Design review of a minibinder against an Actinomycetes endoribonuclease

The starting design was a 71-residue minibinder whose first helix and fourth strand lay against loops of its target, an endoribonuclease from Actinomycetes. All structures and binding effects described here were computed, not measured.

Target sequence: MIQRWNPETVAAPIGPYSHLVRVPADHELVVVSGQIGVLPDGELAGPDAESQTRALLGNLERLLEASGAGPEHLVKVFSMLSGTEHLAGFRTAMRETFTRWYPEADWPAQSLIVVAALARPELVVEVEALIAVPRAV

Starting binder sequence: SLKDRPIPADVMAKAMKSGELVIRLLGVKLSDARIKIEPEDHPNRYTVTITFGDEEKVYMYNDKKRTIWEV

Predicted complex (target, then binder):
Amino acid sequence: MIQRWNPETVAAPIGPYSHLVRVPADHELVVVSGQIGVLPDGELAGPDAESQTRALLGNLERLLEASGAGPEHLVKVFSMLSGTEHLAGFRTAMRETFTRWYPEADWPAQSLIVVAALARPELVVEVEALIAVPRAV
Amino acid sequence: SLKDRPIPADVMAKAMKSGELVIRLLGVKLSDARIKIEPEDHPNRYTVTITFGDEEKVYMYNDKKRTIWEV
């Protein structure tokens, strides 16, 4: 079972993430390319970080399903914003989805950075992820 | 209701410490803020309400996982 915990020797995490995630040896890694805020038809969900984050989390959920996995298999997310003005909208969408995905607060690991730009100027958020799936025997 | 349960002293201390970390992250002086901790209708959850000036921010604390996040 994937284990998530916060050792007492480090300050409690502030936000929906865990300090440590342990993946058992009977799991295999699935790497998720950076997801952007486009809908399944390729249309941008909106100009703002909240809309784009909600859409890309929908994409991530679909990729989890395609991998035979669920949110409990998410090991780490790495988030990139194109400006600090996008933090509030990003956090709103992340909190909304993660409280639904993790009702017992078993959050994956997370990093969040603000970058100078993403691949296109209309893109304001991008999230990549690591998934651990039980090996097929 | 689990909302009426007493808060164990060790839980109170940990939740207060987590609330103080949030206050510092917000850039607010500890002396300018107040923390109220209340049990939730879930055995491991507590609301941590932080007030300073005219502002109020509500966080959730899970004592089993030792994590605090904004509601």
């Amino acid at each position: 079972m994937i284990q998530r915990w916060n050792p007492e020797t480090v300050a409690a995490p502030i936000g929906p993430y865990s300090h440590l995630v342990r993946v058992p040896a009977d799991h295999e890694l699935v790497v998720v390319s950076g997801q952007i805020g486009v809908l399944p038809d390729g249309e941008l969900a909106g100009p703002d970080a909240e809309s784009q984050t909600r859409a890309l989390l929908g994409n991530l959920e679909r990729l989890l399903e395609a991998s035979g996995a669920g949110p409990e298999h998410l090991v780490k997310v790495f988030s990139m914003l194109s400006g600090t003005e996008h933090l509030a909208g990003f956090r709103t969408a992340m909190r909304e989805t993660f409280t639904r995905w993790y009702p017992e607060a078993d959050w994956p690991a997370q990093s969040l950075i603000v970058v100078a730009a993403l691949a296109r100027p209309e893109l304001v958020v991008e999230v990549e992820a690591l998934i651990a799936v039980p090996r097929a025997v | 209701s689990l909302k009426d349960r007493p808060i164990p002293a060790d839980v109170m201390a940990k939740a207060m410490k987590s609330g103080e970390l949030v206050i510092r992250l917000l850039g607010v002086k500890l002396s300018d803020a107040r923390i109220k901790i209340e049990p939730e209708d879930h055995p491991n959850r507590y609301t941590v309400t932080i007030t300073f000036g005219d502002e109020e921010k509500v966080y959730m604390y899970n004592d089993k996982k030792r994590t605090i996040w904004e509601v």

On the binder's helix, Leu21 rested against target Ala11, and Val22 and Leu25 against target Ile14. The strand from Arg66 to Glu70 followed the same target loop and also reached target Trp107 and Arg95. Binder His42, Arg45, Asn62 and Lys65 met a second target loop, from Pro103 to Asp106. This design was the first running best.

Round 1 tried L25P, which came out far behind in the prediction. The leucine had covered target Ile14, and the variant could not be placed reliably. Proline lacks a backbone hydrogen-bond donor and may have distorted the helix.

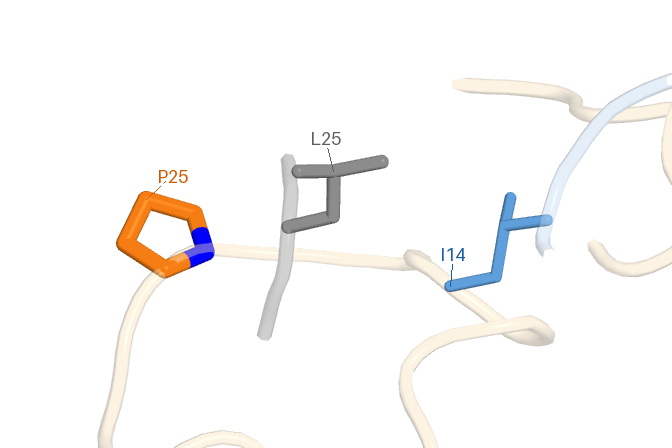
L25P laid onto the earlier pose, with the old side chain gray, the new one orange and target Ile14 blue. Each close-up shows one of several predicted models, with close polar atoms joined by dashes; the text counts only contacts that most of the models share.

With R45I in round 2, predicted binding was reduced. The arginine, on the binder's second strand, had hydrogen-bonded to the backbone of target Pro103. An isoleucine side chain cannot do this, which may explain why no dependable binding mode emerged.

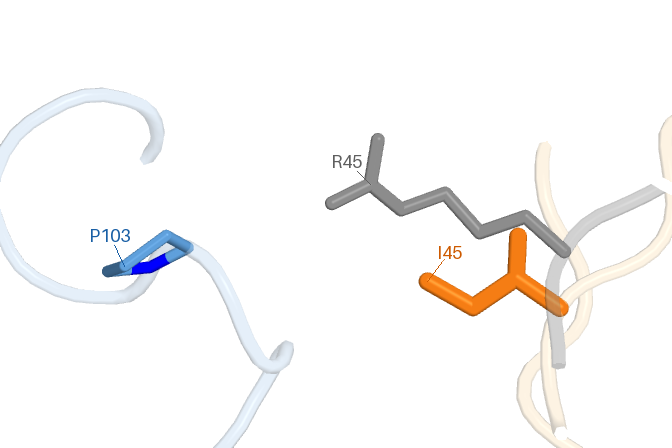
R45I beside target Pro103.

Round 3 combined L25Y, N62H and K65Y, and underperformed badly in silico. Binder Leu25 had touched target Ile14, and binder Asn62 target Ala105. Binder Lys65 had made hydrogen bonds to target Arg4 and Asn6 and a salt bridge to Asp106. The variant's placement was uncertain, and no single change could be blamed.

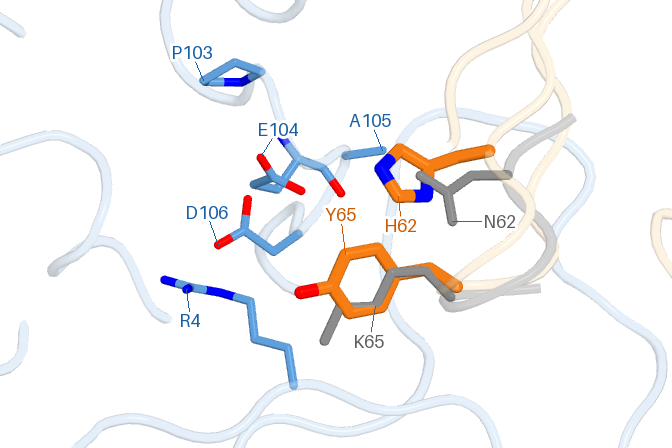
K65Y and N62H with target Arg4 and Pro103 through Asp106.

In round 4, H42Y had a strongly negative predicted effect. The histidine, in a binder loop, had hydrogen-bonded to target Glu104. Tyrosine's longer reach may not suit that spacing, though the modelled complex was too uncertain to tell.

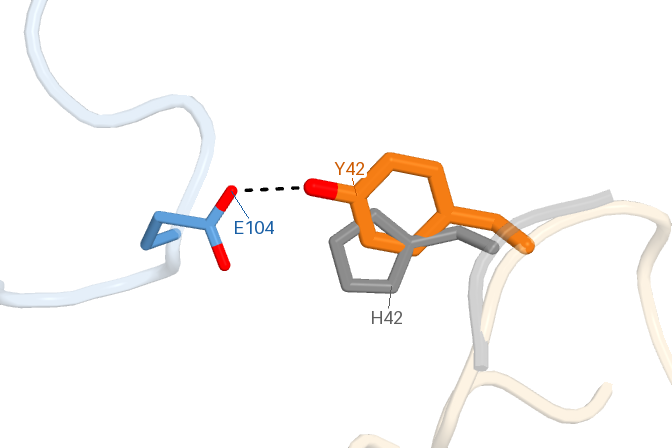
H42Y beside target Glu104.

H42F, N62H and R66G, in round 5, came out far behind in the prediction, with no settled placement. Phenylalanine cannot keep the hydrogen bond to target Glu104. Glycine removed a side chain that had bonded to the backbone of target Pro7 and Val10 and lain against Glu8 and Ala12. Either loss could have contributed, and the starting design remained the running best.

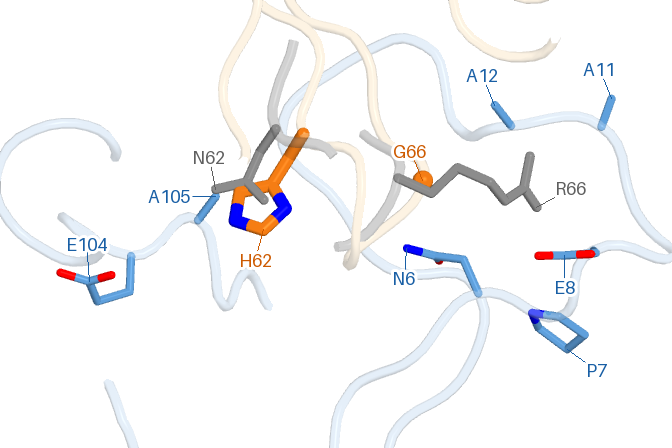
R66G and N62H with target Pro7, Glu8, Ala12, Glu104 and Ala105.

Round 6 tried K65Q, and predicted binding improved. In this binder loop, glutamine kept the main-chain hydrogen bond to target Asn6 and the contacts with Ala105 and Asp106, but lost the salt bridge and, in this model, the bond to target Arg4. Nearby, binder Asn62 gained a hydrogen bond to the backbone of target Glu104. The positive charge was evidently dispensable, and a shorter, neutral side chain may have let the loop settle better. K65Q was carried forward.

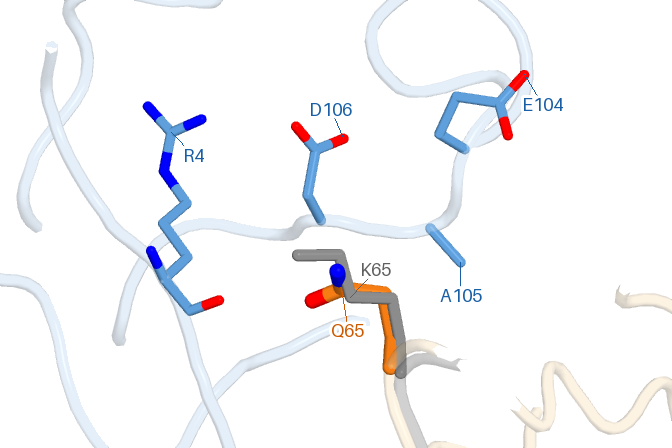
K65Q with target Arg4, Glu104, Ala105 and Asp106.

Round 7 brought M16Q, D63S and T67V, which together outperformed the running best in silico. Binder positions 16 and 63 had no lasting target contact before or after. On the fourth strand, Val67 gave up threonine's hydrogen bond to target Trp107 but nestled against both that ring and target Pro13, plausibly a good home for a nonpolar group of similar shape. Binder Lys14 gained a salt bridge to target Glu8, while binder Gln65 lost touch with target Ala105. The changes were not tested separately, and all three were kept.

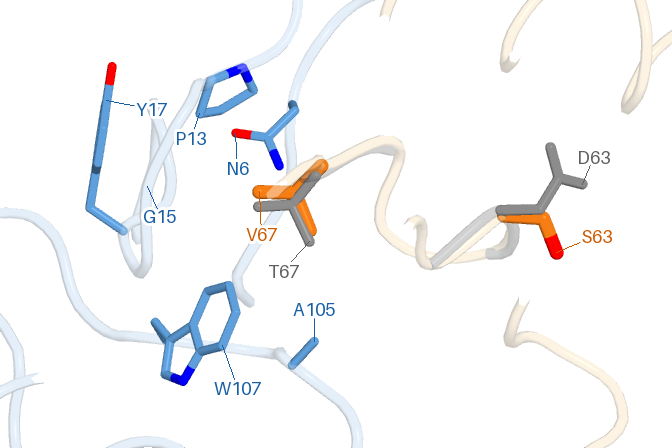
T67V and D63S with target Asn6, Pro13, Tyr17, Ala105 and Trp107.

K3R, in round 8, left predicted binding essentially unchanged. Neither basic residue engaged the target steadily from this spot near the binder's N-terminus, and the change was dropped.

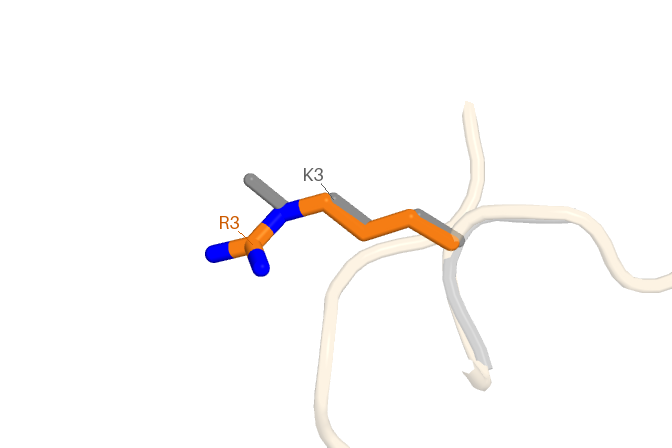
K3R, with no target residue near enough to draw.

Round 9 tested L21A, Q65A and V67L, and predicted binding was greatly reduced. The alanines trimmed side chains that had met target Ala11 and Asp106, while leucine may have crowded the space by target Pro13 and Trp107. No reliable complex was available to separate these explanations.

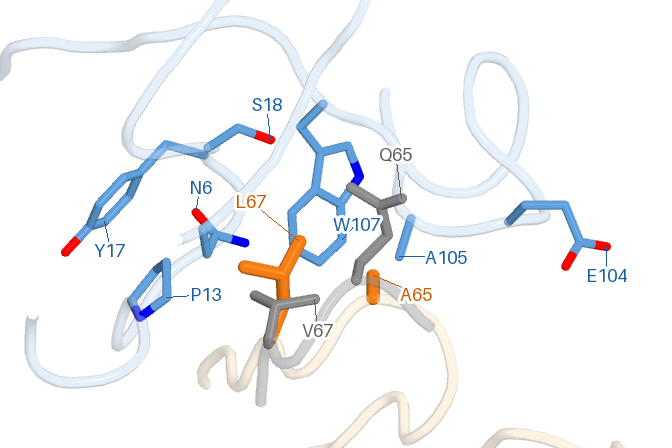
V67L and Q65A with target Asn6, Pro13, Tyr17, Ala105 and Trp107.

For L21R, R66F and I68T in round 10, the predicted effect was strongly negative, and the binder's position was unresolved. Binder Ile68 had paired its backbone with target Pro13 and Gly15 while leaning on Ile14. Threonine there, and arginine opposite target Ala11, probably made a nonpolar patch too polar. Phenylalanine also could not replace the hydrogen bonds from binder Arg66 to the target backbone.

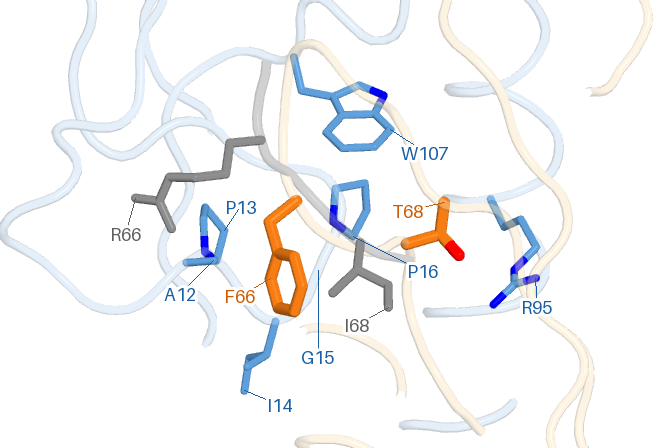
R66F and I68T with target Ala12 through Pro16, Arg95 and Trp107.

Round 11, with V22I, N62S and I68K, fell far behind in the prediction and gave no trustworthy placement. Binder Val22 and Ile68 had both touched target Ile14, where extra bulk or a buried charge could be costly. Serine also shortened the side chain facing target Glu104 and Ala105.

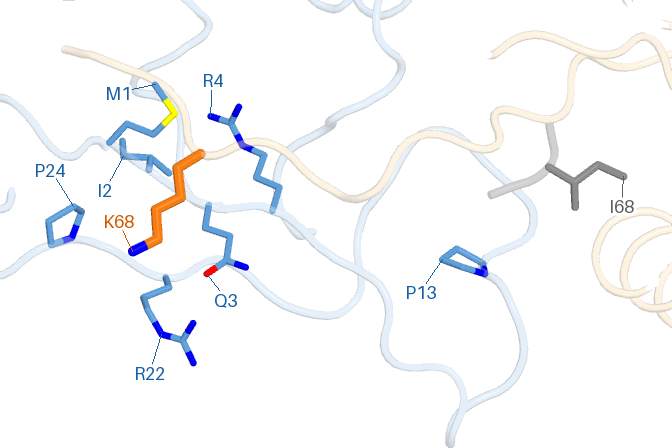
I68K laid onto the earlier pose, with target Met1 through Arg4, Pro13, Arg22 and Pro24.

In round 12, S18A, V22E and N62V underperformed by a wide margin in silico. Binder Ser18 had only grazed target Ala12. Glutamate put a charge where valine had met target Ile14, and valine at binder position 62 lacked the amide suited to bonding with target Glu104. Both are plausible costs, but the new contacts could not be established.

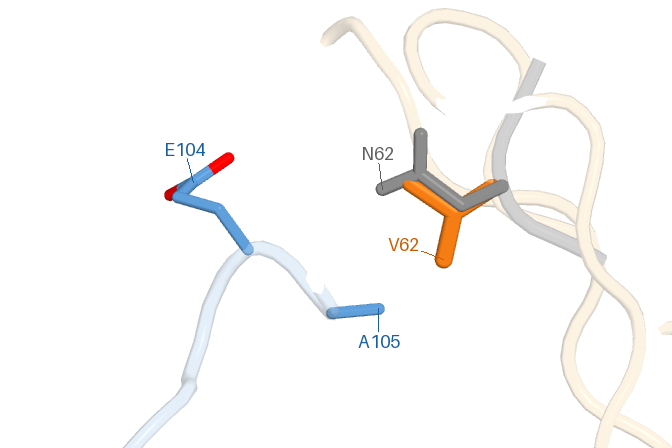
N62V beside target Glu104 and Ala105.

Round 13 combined S18A, L25Y and R66H, and came out ahead in the prediction. Binder Tyr25 kept the contact with target Ile14 and added a hydrogen bond to target Arg91, a dual role that suits a ring tipped with a hydroxyl. Binder His66 stayed against target Glu8 and Ala12 without arginine's hydrogen bonds, and binder Ala18 made no persistent contact. Binder Lys14 and Leu21 gained close contacts with target Glu8 and Ala12, respectively. The trio became the running best, with the credit shared. L25Y and S18A had each appeared in a losing combination, suggesting that their companions or background mattered there.

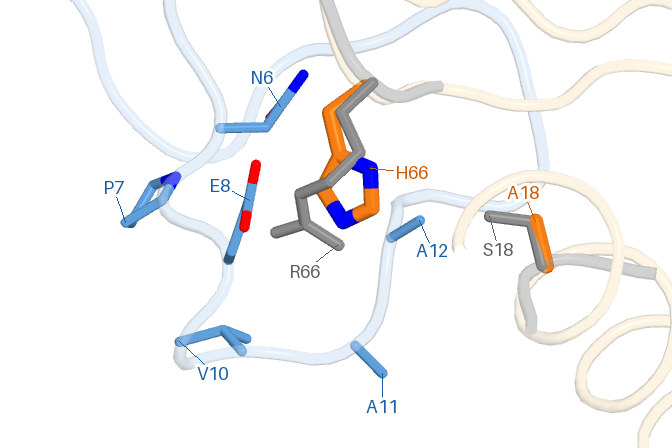
R66H and S18A with target Asn6, Pro7, Glu8, Val10, Ala11 and Ala12.

N62Y, Q65Y and H66W reduced predicted binding in round 14. The aromatic side chains found additional contacts with target Trp107, Ala105 and Asn6, respectively, and binder Trp66 bonded to the backbone of target Val10. However, the hydrogen bonds from binder position 62 to target Glu104 and from binder Tyr25 to target Arg91 disappeared, as did a salt bridge between binder Glu70 and target Arg95. Binder Trp69 traded target Ala105 for Pro16 and Arg95. The added bulk may have shifted the binder at the expense of its polar contacts.

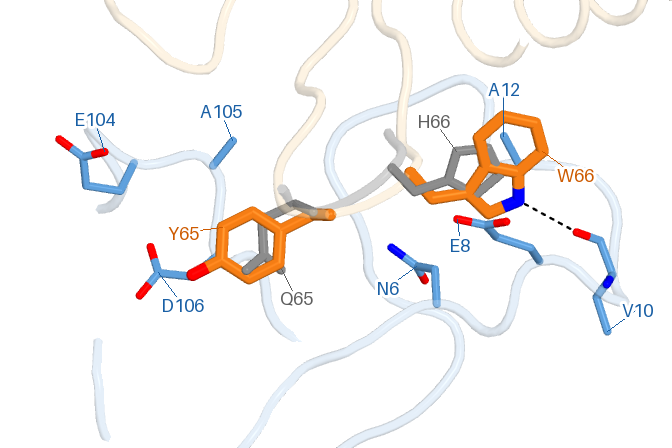
H66W and Q65Y with target Asn6, Glu8, Val10, Ala12, Ala105 and Asp106.

Round 15 tried L21I, Y25M and V67M, with a strongly negative predicted effect and no dependable placement. Methionine lacks the hydroxyl that could reach target Arg91. Isoleucine changed the shape facing target Ala11 and Ala12, and binder Met67 may have been too long for the site by target Pro13 and Trp107, as suspected for leucine.

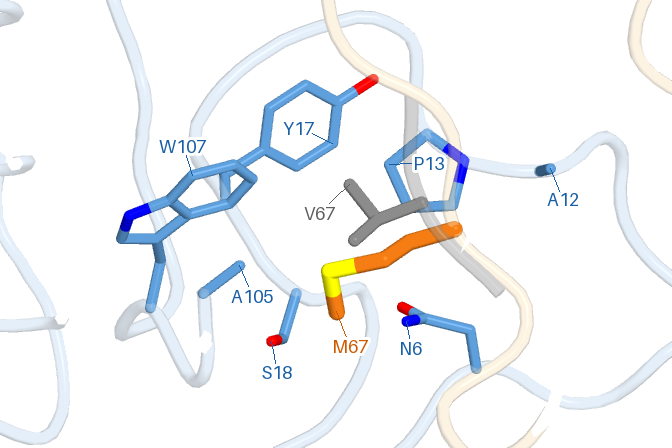
V67M with target Asn6, Ala12, Pro13, Tyr17 and Trp107.

With V71A in round 16, predicted binding was about the same. The binder's terminal valine had made no steady contact, and alanine only brushed target Arg95. Binder Arg45 lost its hydrogen bond to target Pro103 at no evident cost, so that bond alone may not explain round 2. The change was not kept.

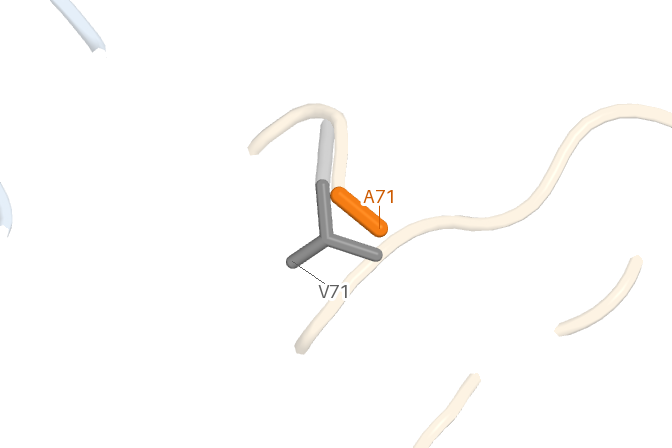
V71A, with no target residue near enough to draw.

The best design overall came from round 13 and stood far ahead of the start in the prediction, with a confidently modelled interface. It carried M16Q, S18A, L25Y, D63S, K65Q, R66H and T67V.

Final binder sequence: SLKDRPIPADVMAKAQKAGELVIRYLGVKLSDARIKIEPEDHPNRYTVTITFGDEEKVYMYNSKQHVIWEV

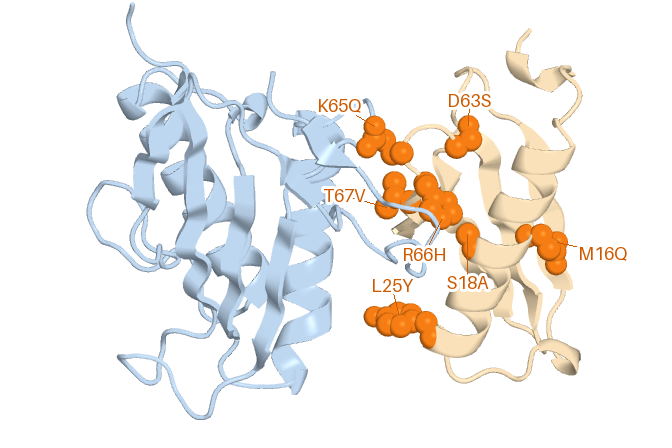
The final complex, with the target pale blue, the binder pale orange and the side chains that differ from the start as orange spheres.

The predictions favor a binder that covers target Ala11 through Ile14 with nonpolar side chains, here Leu21, Val22 and Ile68, and pairs a strand backbone with target Pro13 and Gly15. Beside target Trp107, they favor a compact Val67 along with Trp69, which was never varied. The preferred combination also has Tyr25 spanning target Ile14 and Arg91, and His66 against target Glu8 and Ala12. Around this core, they favor polar binder residues: His42 and Asn62 toward target Glu104, Arg45 toward target Pro103, a neutral Gln65 by target Asp106, and Lys14 and Glu70 opposite target Glu8 and Arg95.

Single changes argue against proline at binder position 25, tyrosine at 42 and isoleucine at 45. Less certainly, because the changes came in groups, the predictions disfavor charges at 21, 22 or 68, longer side chains at 67, replacing Asn62, and crowding 62, 65 and 66 with large aromatic rings.